# Mutating a nanobody against a Caulobacter DUF2147 domain-containing protein

Target, the DUF2147 domain-containing protein: METPMLALLLAVSLQAAAPLAGDWVVDLSAKPDQPYFKGMSLRLEADGRVTGSFYDSEIQAGRWKTSKGRTCASFRTTDGQGPYHTSVCQVAEGLEGQTWAEHRNFVFIWRAKPATEADRKAKWW

Starting nanobody (both chains numbered sequentially): EVQLVESGGGLVQTGDSLRLSCAASGSNLRISMSAWFRQAPGKQRELVARVFSSGSTYYADFAKVRFTISRDTAKQTVYLQMSSLRPEDTAVYYCAVKANRKEYWGQGTQVTVSS

Predicted starting complex, target first:
Amino acid sequence: METPMLALLLAVSLQAAAPLAGDWVVDLSAKPDQPYFKGMSLRLEADGRVTGSFYDSEIQAGRWKTSKGRTCASFRTTDGQGPYHTSVCQVAEGLEGQTWAEHRNFVFIWRAKPATEADRKAKWW
Amino acid sequence: EVQLVESGGGLVQTGDSLRLSCAASGSNLRISMSAWFRQAPGKQRELVARVFSSGSTYYADFAKVRFTISRDTAKQTVYLQMSSLRPEDTAVYYCAVKANRKEYWGQGTQVTVSS
């Protein structure tokens, strides 16, 4: 008899979220007992643009692409003194990225996990 | 530097609606997150709602049903639409934004809801 409804339901469930889109907690901790986290919010547009924010700065010139089974983005942010350049890719446990603070001659390699509702409720500072 | 000007406050009656506006101006205006806070007399300032540049939002429990935060990026303005207002919503409402790793605050707009 007909089984197309079950197949349709499974196909719909497999089309869940885009891999990079959403809210993320970026772990910038240097040591496990000195936690340092920053928020990242990403929106992926169909035309390949990335908008959002990272480290309390609006994303500029963001682009994303899926190639060879990986989805990655690159974008620029600023601290008001100079540019920060970020590349980020989806990995099994969330996101992996690095940020080059060009004007500070510094690079930081980091991982991110999806933000929980508790993270979104964190008090504003 | 970023300057924020709130407007739209005033005296209204229980059940009324009110729309607050917060216009941002200044050089290098790249806002990553905008928020509304409120402070009632004798109380601590509390978060009402925030909107991120991604479009994601957060609402305090008391605001989830009755209030809506939104942005107009072309005008660099953030709004708070308040409906079904109650006397306990009486407070000074403050706009805040994060830009270029700094936090900026407006001077506040008074909302008074009479019974």

All structures and outcomes here were predicted by computation, and none was measured.

## Candidate 1: S32A

The predicted interaction with the target benefited from S32A. In the binder's CDR1, Ser32 had hydrogen-bonded to the backbone of target Asp56 and packed against Asp56 and Ser57. Alanine kept only the packing, and binder Arg101 lost its salt bridge to target Asp79. These losses did not explain the gain, although the hydroxyl was evidently dispensable. The variant became the running best.

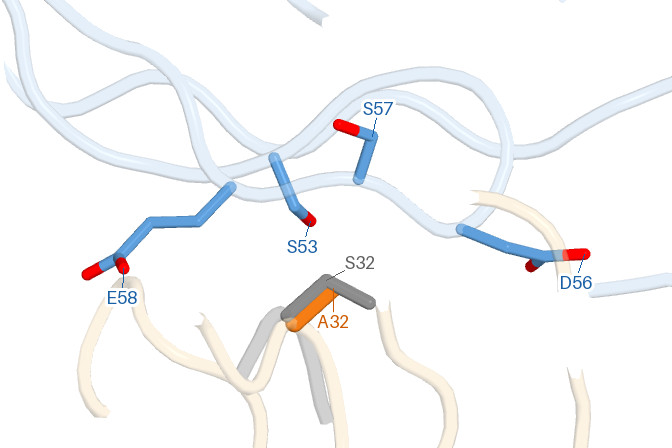
S32A beside target Asp56 and Ser57, with the old side chain gray, the new one orange and target residues blue. Here and below, any dashes link polar atoms that lie close in one sampled model; a bond that most other predictions lack is treated as absent in the text.

## Candidate 2: R30V/Y58H/A99L

Relative to the running best, R30V/Y58H/A99L weakened the modelled interaction. In CDR1, Val30 still reached target Glu58 but gave up Gln60. In CDR2, His58 touched only Arg120 of the target's helical Arg120/Lys121 pair, both of which tyrosine had contacted. Leu99 in CDR3, like alanine, merely grazed target Asp56. Reduced packing was a plausible cause, and the mutations were discarded.

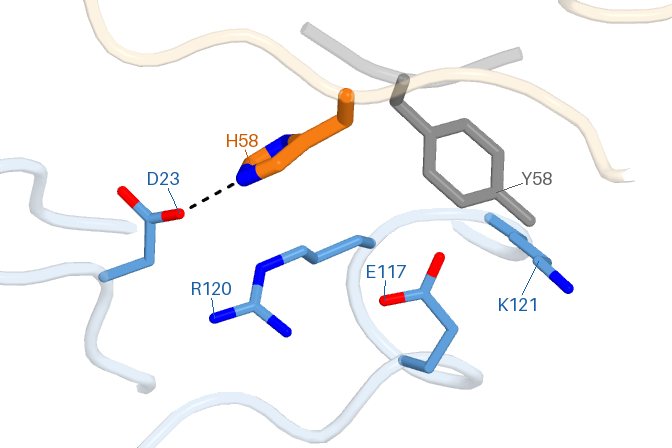
Y58H near target Arg120 and Lys121.

## Candidate 3: R101G

R101G seemed to leave predicted affinity intact. In CDR3, Arg101 had packed against target Tyr55, Asp79 and Tyr84, hydrogen-bonding to the last. Glycine retained only the backbone hydrogen bond to target Asp56. Relief of repulsion from target Arg104 may have compensated, as may new contacts from binder Lys98 to target Trp125 and binder Asn100 to target Thr78. The running best stood.

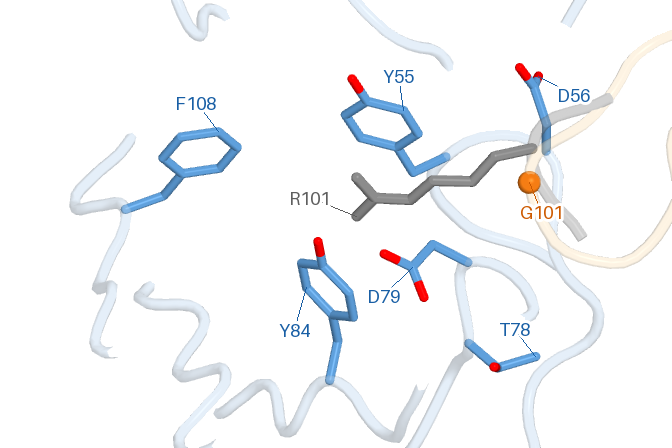
R101G among target Tyr55, Asp56, Asp79 and Tyr84.

## Candidate 4: A32L/R50K/S56N

With A32L/R50K/S56N, the binder was predicted to hold the target more loosely. It also adopted a different pose, with Leu32 against target residues Thr78 to Gly80 instead of Asp56 and Ser57. In CDR2, Arg50 had hydrogen-bonded to the backbone of target Arg120 and Ala122, whereas Lys50 met Trp125 and formed a salt bridge with Asp56. Binder Asn56 hydrogen-bonded to target Glu58. The new contacts apparently did not repay the loss of the old arrangement, and the candidate was dropped.

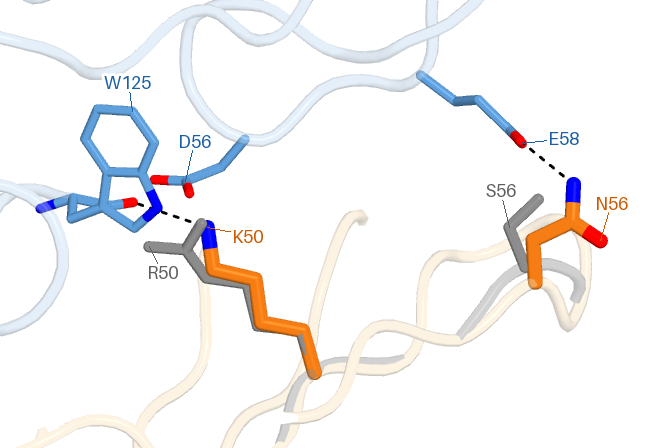
R50K and S56N near target Asp56, Glu58 and Trp125, with the old binder laid onto the new pose.

## Candidate 5: R30N/A32S/R101Q

Following R30N/A32S/R101Q, the target was expected to be bound about as well as by the running best. Asn30 packed against target Glu58 and hydrogen-bonded to Gln60, while Ser32 kept alanine's contacts. Gln101 lost target Tyr84 but preserved the backbone bond to Asp56 and shed the charge near Arg104. Small gains and losses may have cancelled, and nothing was carried forward.

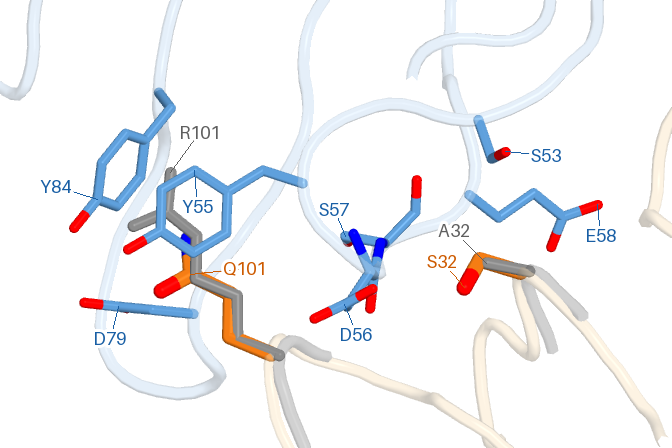
R101Q and A32S near target Tyr55, Asp56, Ser57 and Asp79.

## Candidate 6: I31Y/S54R/Y58R

The I31Y/S54R/Y58R variant bound less strongly than the running best in the prediction. Its pose differed, and Tyr31 in CDR1 lacked even isoleucine's faint contact with target Glu58. In CDR2, Arg54 met target Glu58 and Gln60, where serine had rested on Ser41. Arg58 hydrogen-bonded to target Ser53 and the Trp125 backbone, abandoning Arg120 and Lys121. No single mutation could be blamed, and none was kept.

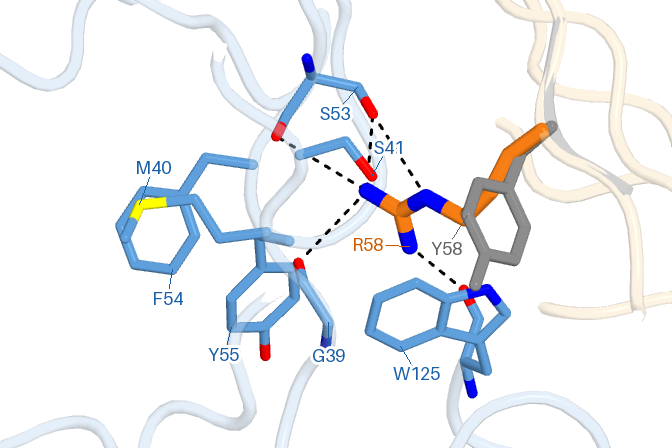
Y58R near target Ser53 and Trp125, with the old binder laid onto the new pose.

## Candidate 7: Y58N

The modelled interaction suffered badly with Y58N. No reliable pose emerged, so the new contacts were unknown. Tyrosine's broad ring can lie against the long aliphatic stems of residues such as target Arg120 and Lys121, and the short, polar asparagine probably could not replace that surface. Tyr58 stayed.

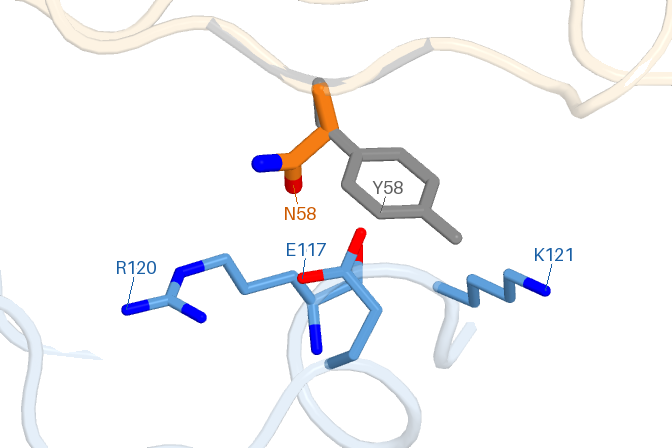
Y58N near target Arg120 and Lys121, with the variant laid onto the earlier design's pose.

## Candidate 8: R50Y

Compared with the running best, R50Y made the predicted interaction weaker. Tyrosine lost arginine's hydrogen bonds to the target backbone and only brushed target Ser53 and Trp124. The pose shifted, bringing binder Phe52 and Ser54 to target Glu58 but costing contacts at binder Arg30 and Ala32. Arginine's long reach and hydrogen-bond donors probably helped fix the binder's position, and it was retained.

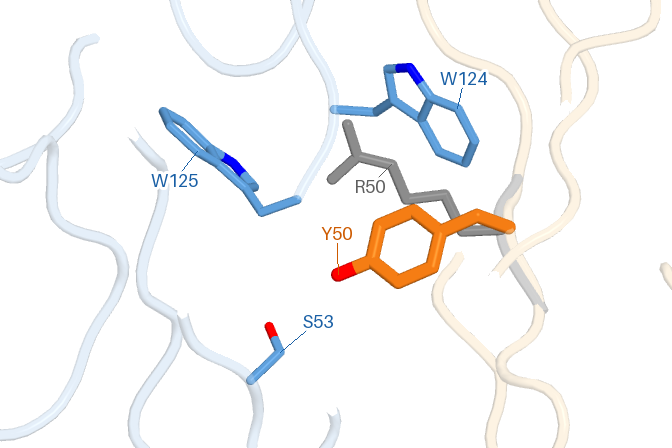
R50Y near target Ser53, Trp124 and Trp125, with the old binder laid onto the new pose.

## Candidate 9: R30L/S56R/Y58T

R30L/S56R/Y58T appeared to diminish predicted affinity sharply. The complex could not be placed with confidence. The candidate had replaced the arginine against target Glu58 and Gln60, enlarged the serine near target Asp23 and removed the Tyr58 ring. That last change might have sufficed, given candidate 7, but it was not isolated here. All were rejected.

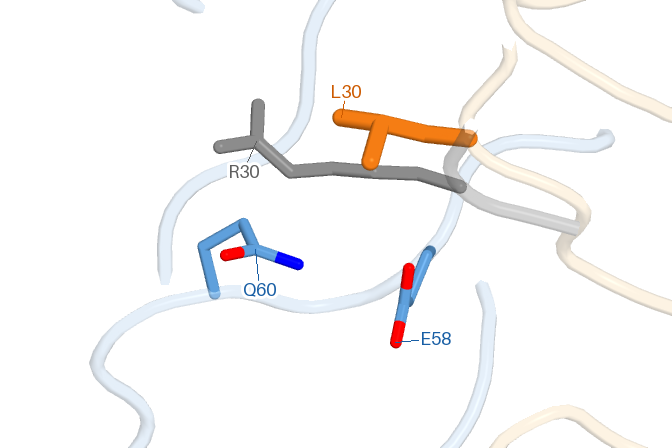
R30L beside target Glu58 and Gln60.

## Candidate 10: Y58R

Carrying Y58R alone, the binder was computed to hold the target far more loosely. It found no dependable pose. Arginine has length but no aromatic ring, and it would bring positive charge up to target Arg120 and Lys121. Because neutral asparagine had also fared poorly, loss of the ring was the simpler shared explanation. The running best was unchanged.

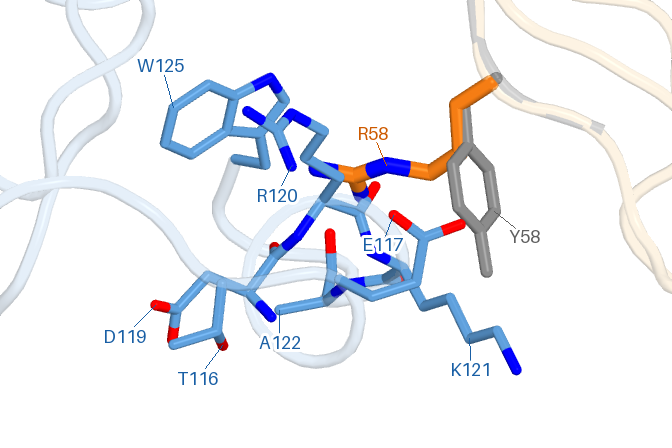
Y58R near target Glu117, Arg120 and Lys121, with the variant laid onto the earlier design's pose.

## Candidate 11: S56N/A99H/R101I

After S56N/A99H/R101I, predicted binding was about equal to that of the running best. Asn56 exchanged a marginal contact with target Asp23 for a hydrogen bond to Ser41, and His99 barely reached target Asp56. Ile101 lost target Tyr84 but kept the packing on Tyr55 and Asp79 and the backbone bond to Asp56. This again suggested that the backbone at position 101 mattered more than the side chain. The candidate was not adopted.

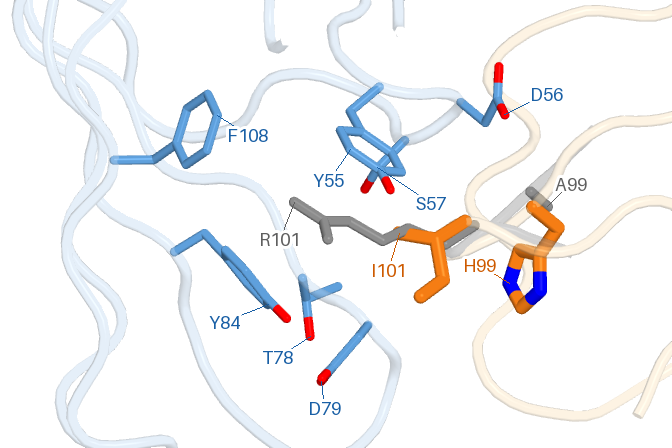
R101I and A99H near target Tyr55, Asp56 and Asp79.

## Candidate 12: R50I/S56H/R101Y

Modelled binding of the R50I/S56H/R101Y variant was weaker than that of the running best. Ile50 packed against target Trp124 but could not make arginine's hydrogen bonds, and His56 rested on target Arg43. Tyr101 spread onto target Ser57, Thr77 and Thr78, hydrogen-bonding to Thr77. That broader contact did not rescue the combination, perhaps because Arg50 was missing, as in candidate 8. The mutations were set aside.

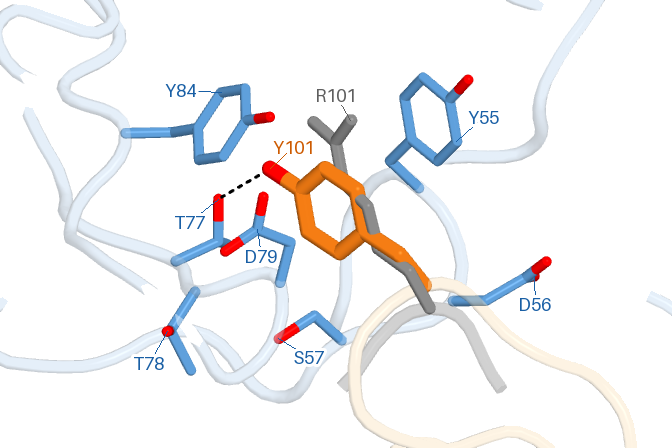
R101Y among target Tyr55, Thr77, Asp79 and Tyr84.

## Candidate 13: N100P

The computed interaction deteriorated greatly with N100P. No trustworthy pose remained. In CDR3, Asn100 had formed a backbone-to-backbone hydrogen bond with target Asp56. Proline lacks an amide hydrogen and restricts backbone geometry, either of which could have disrupted this pairing. Asparagine was kept.

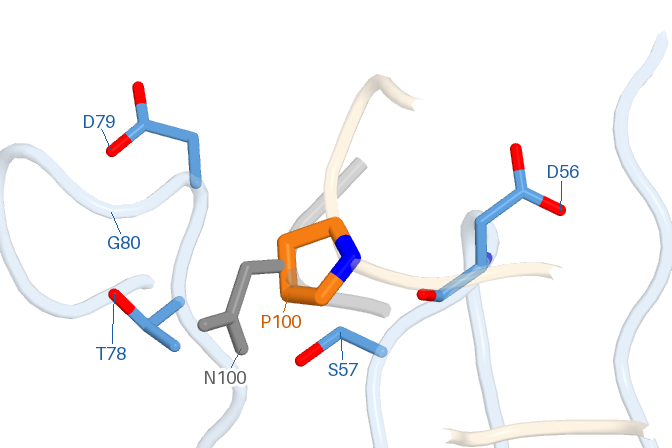
N100P near target Asp56, Thr78 and Asp79.

## Candidate 14: F52W/S54R/R101D

Against the running best, F52W/S54R/R101D made the predicted interaction much weaker. Without a credible pose, the cause remained uncertain. Larger side chains may have crowded the places where CDR2's Phe52 met target Trp125 and Ser54 met target Ser41. Asp101 may also have been repelled by target Asp79. The candidate was discarded.

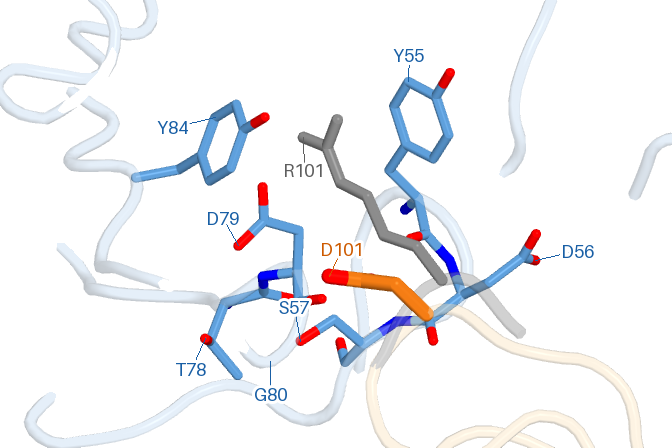
R101D near target Asp56 and Asp79, with the variant laid onto the earlier design's pose.

## Candidate 15: S56G/Y58N/R101I

S56G/Y58N/R101I seemed to reduce modelled affinity severely. The binder again had no well-defined placement. Ile101 had been tolerated in candidate 11, and Ser56 had only skimmed target Asp23. Y58N, which had caused a large drop by itself, was therefore the likeliest cause. The running best remained in place.

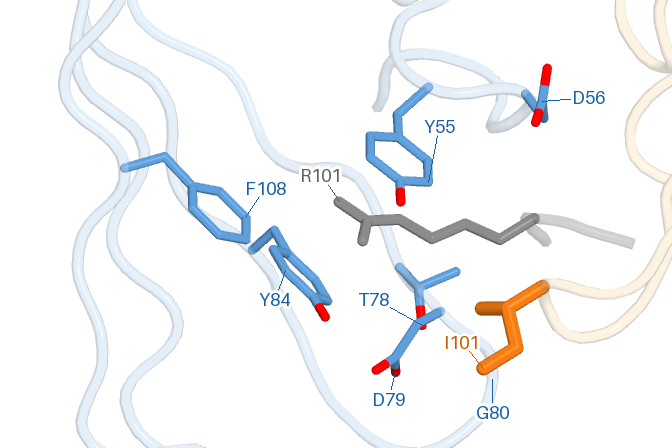
R101I near target Tyr55, Asp56 and Asp79.

## Candidate 16: N28G/R30H/A99S

With N28G/R30H/A99S, the binder was predicted to grip the target far more tightly. His30 preserved the packing against target Glu58 and Gln60 and added a hydrogen bond to Glu58, although binder Arg50 lost its bond to target Ala122. Position 28 in CDR1 made no lasting contact before or after, and Ser99 still only grazed target Asp56.

The compact imidazole may have suited Glu58 better than a flexible arginine did, and glycine may have eased the loop's conformation. Their contributions were not separated. All three mutations entered the running best.

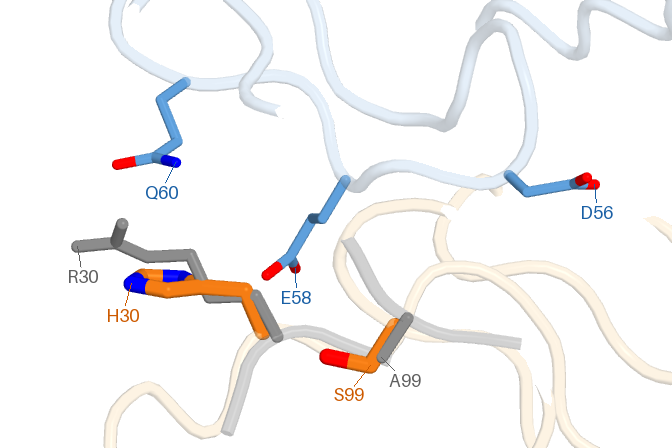
R30H and A99S near target Asp56, Glu58 and Gln60.

## Candidate 17: I31E

Following I31E, the target was expected to be bound far worse than by the running best. Both side chains made only glancing contact with target Glu58. Binder His30 lost its packing on target Gln60, while binder Asn100 gained target Thr78. These small changes hardly explained so large a drop. Isoleucine may have supported the shape of CDR1, or the new charge may have been unwelcome near Glu58. Ile31 stayed.

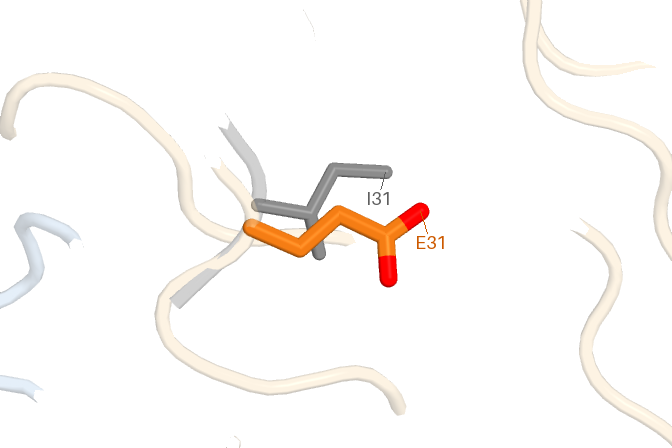
M-free close-up of I31E, with no target residue near enough to be drawn.

## Candidate 18: M33I

The M33I variant bound more strongly than the running best in the model. Met33 in CDR1 had made no consistent target contact, whereas isoleucine packed against target Trp124 and Trp125. Binder Phe52 also gained contact with target Asp23. The branched, less flexible side chain probably gave the indole rings a firmer hydrophobic surface. This variant became the running best.

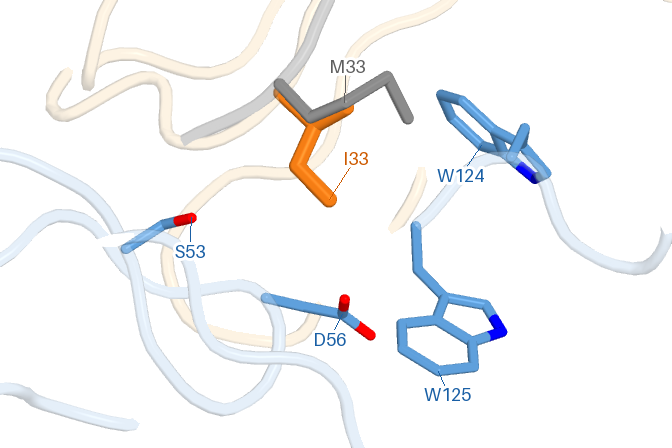
M33I beside target Trp124 and Trp125.

## Candidate 19: H30R/A32S/N100G

The predicted interaction suffered heavily under H30R/A32S/N100G. Arg30 kept its packing but lost the hydrogen bond to target Glu58. Ser32 traded packing against target Asp56 for a hydrogen bond to its backbone. Gly100 lost the backbone bond to Asp56 and the close contact with target Asp79, and binder Arg101 lost its backbone bond to target Ser57. Both CDR1 and CDR3 had apparently loosened their hold, and the candidate was rejected.

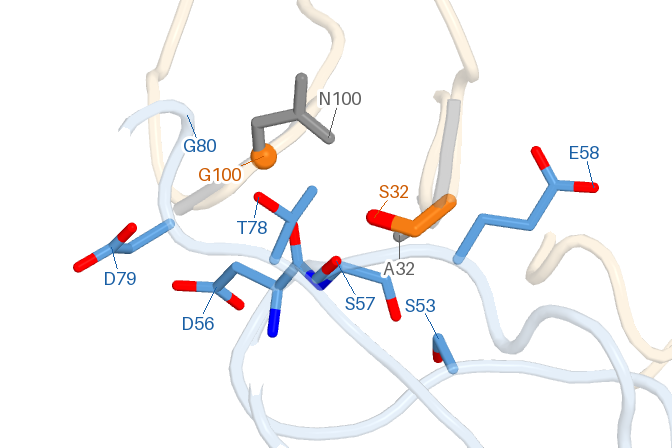
A32S and N100G near target Asp56, Ser57, Glu58 and Asp79.

## The final design and what the target favors

The best design overall was candidate 18, carrying N28G/R30H/S32A/M33I/A99S. It was predicted to bind far better than the starting nanobody, with a confidently modelled interface.

Final sequence: EVQLVESGGGLVQTGDSLRLSCAASGSGLHIAISAWFRQAPGKQRELVARVFSSGSTYYADFAKVRFTISRDTAKQTVYLQMSSLRPEDTAVYYCAVKSNRKEYWGQGTQVTVSS

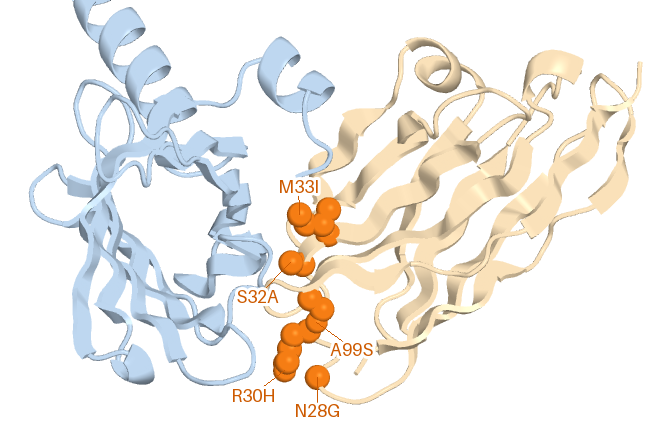
The final complex, with the target pale blue, the binder pale orange and side chains that differ from the start as orange spheres.

Along the target loop from Tyr55 to Gln60, the predictions favored a small alanine at binder position 32 and an asparagine at 100 whose backbone could pair with target Asp56. Binder Lys98 added a salt bridge to the same aspartate, and His30, which arrived with Gly28 and Ser99, hydrogen-bonded to target Glu58. Position 101 tolerated several side chains while its backbone bond survived.

Target Trp124 and Trp125 favored hydrophobic company. Binder Ile33 touched both, Phe52 met Trp125, and Ala35, Ala96 and the framework residues Phe37 and Leu47 lay against Trp124. Nearby, the predictions favored Arg50 for hydrogen bonding to the target backbone and the ring of Tyr58 for covering target Arg120 and Lys121.

The clearest things to avoid, on these predictions, were replacing Tyr58 or Arg50, putting proline at position 100 and putting glutamate at position 31. New contacts gained through a changed pose did not make up for losing these established ones.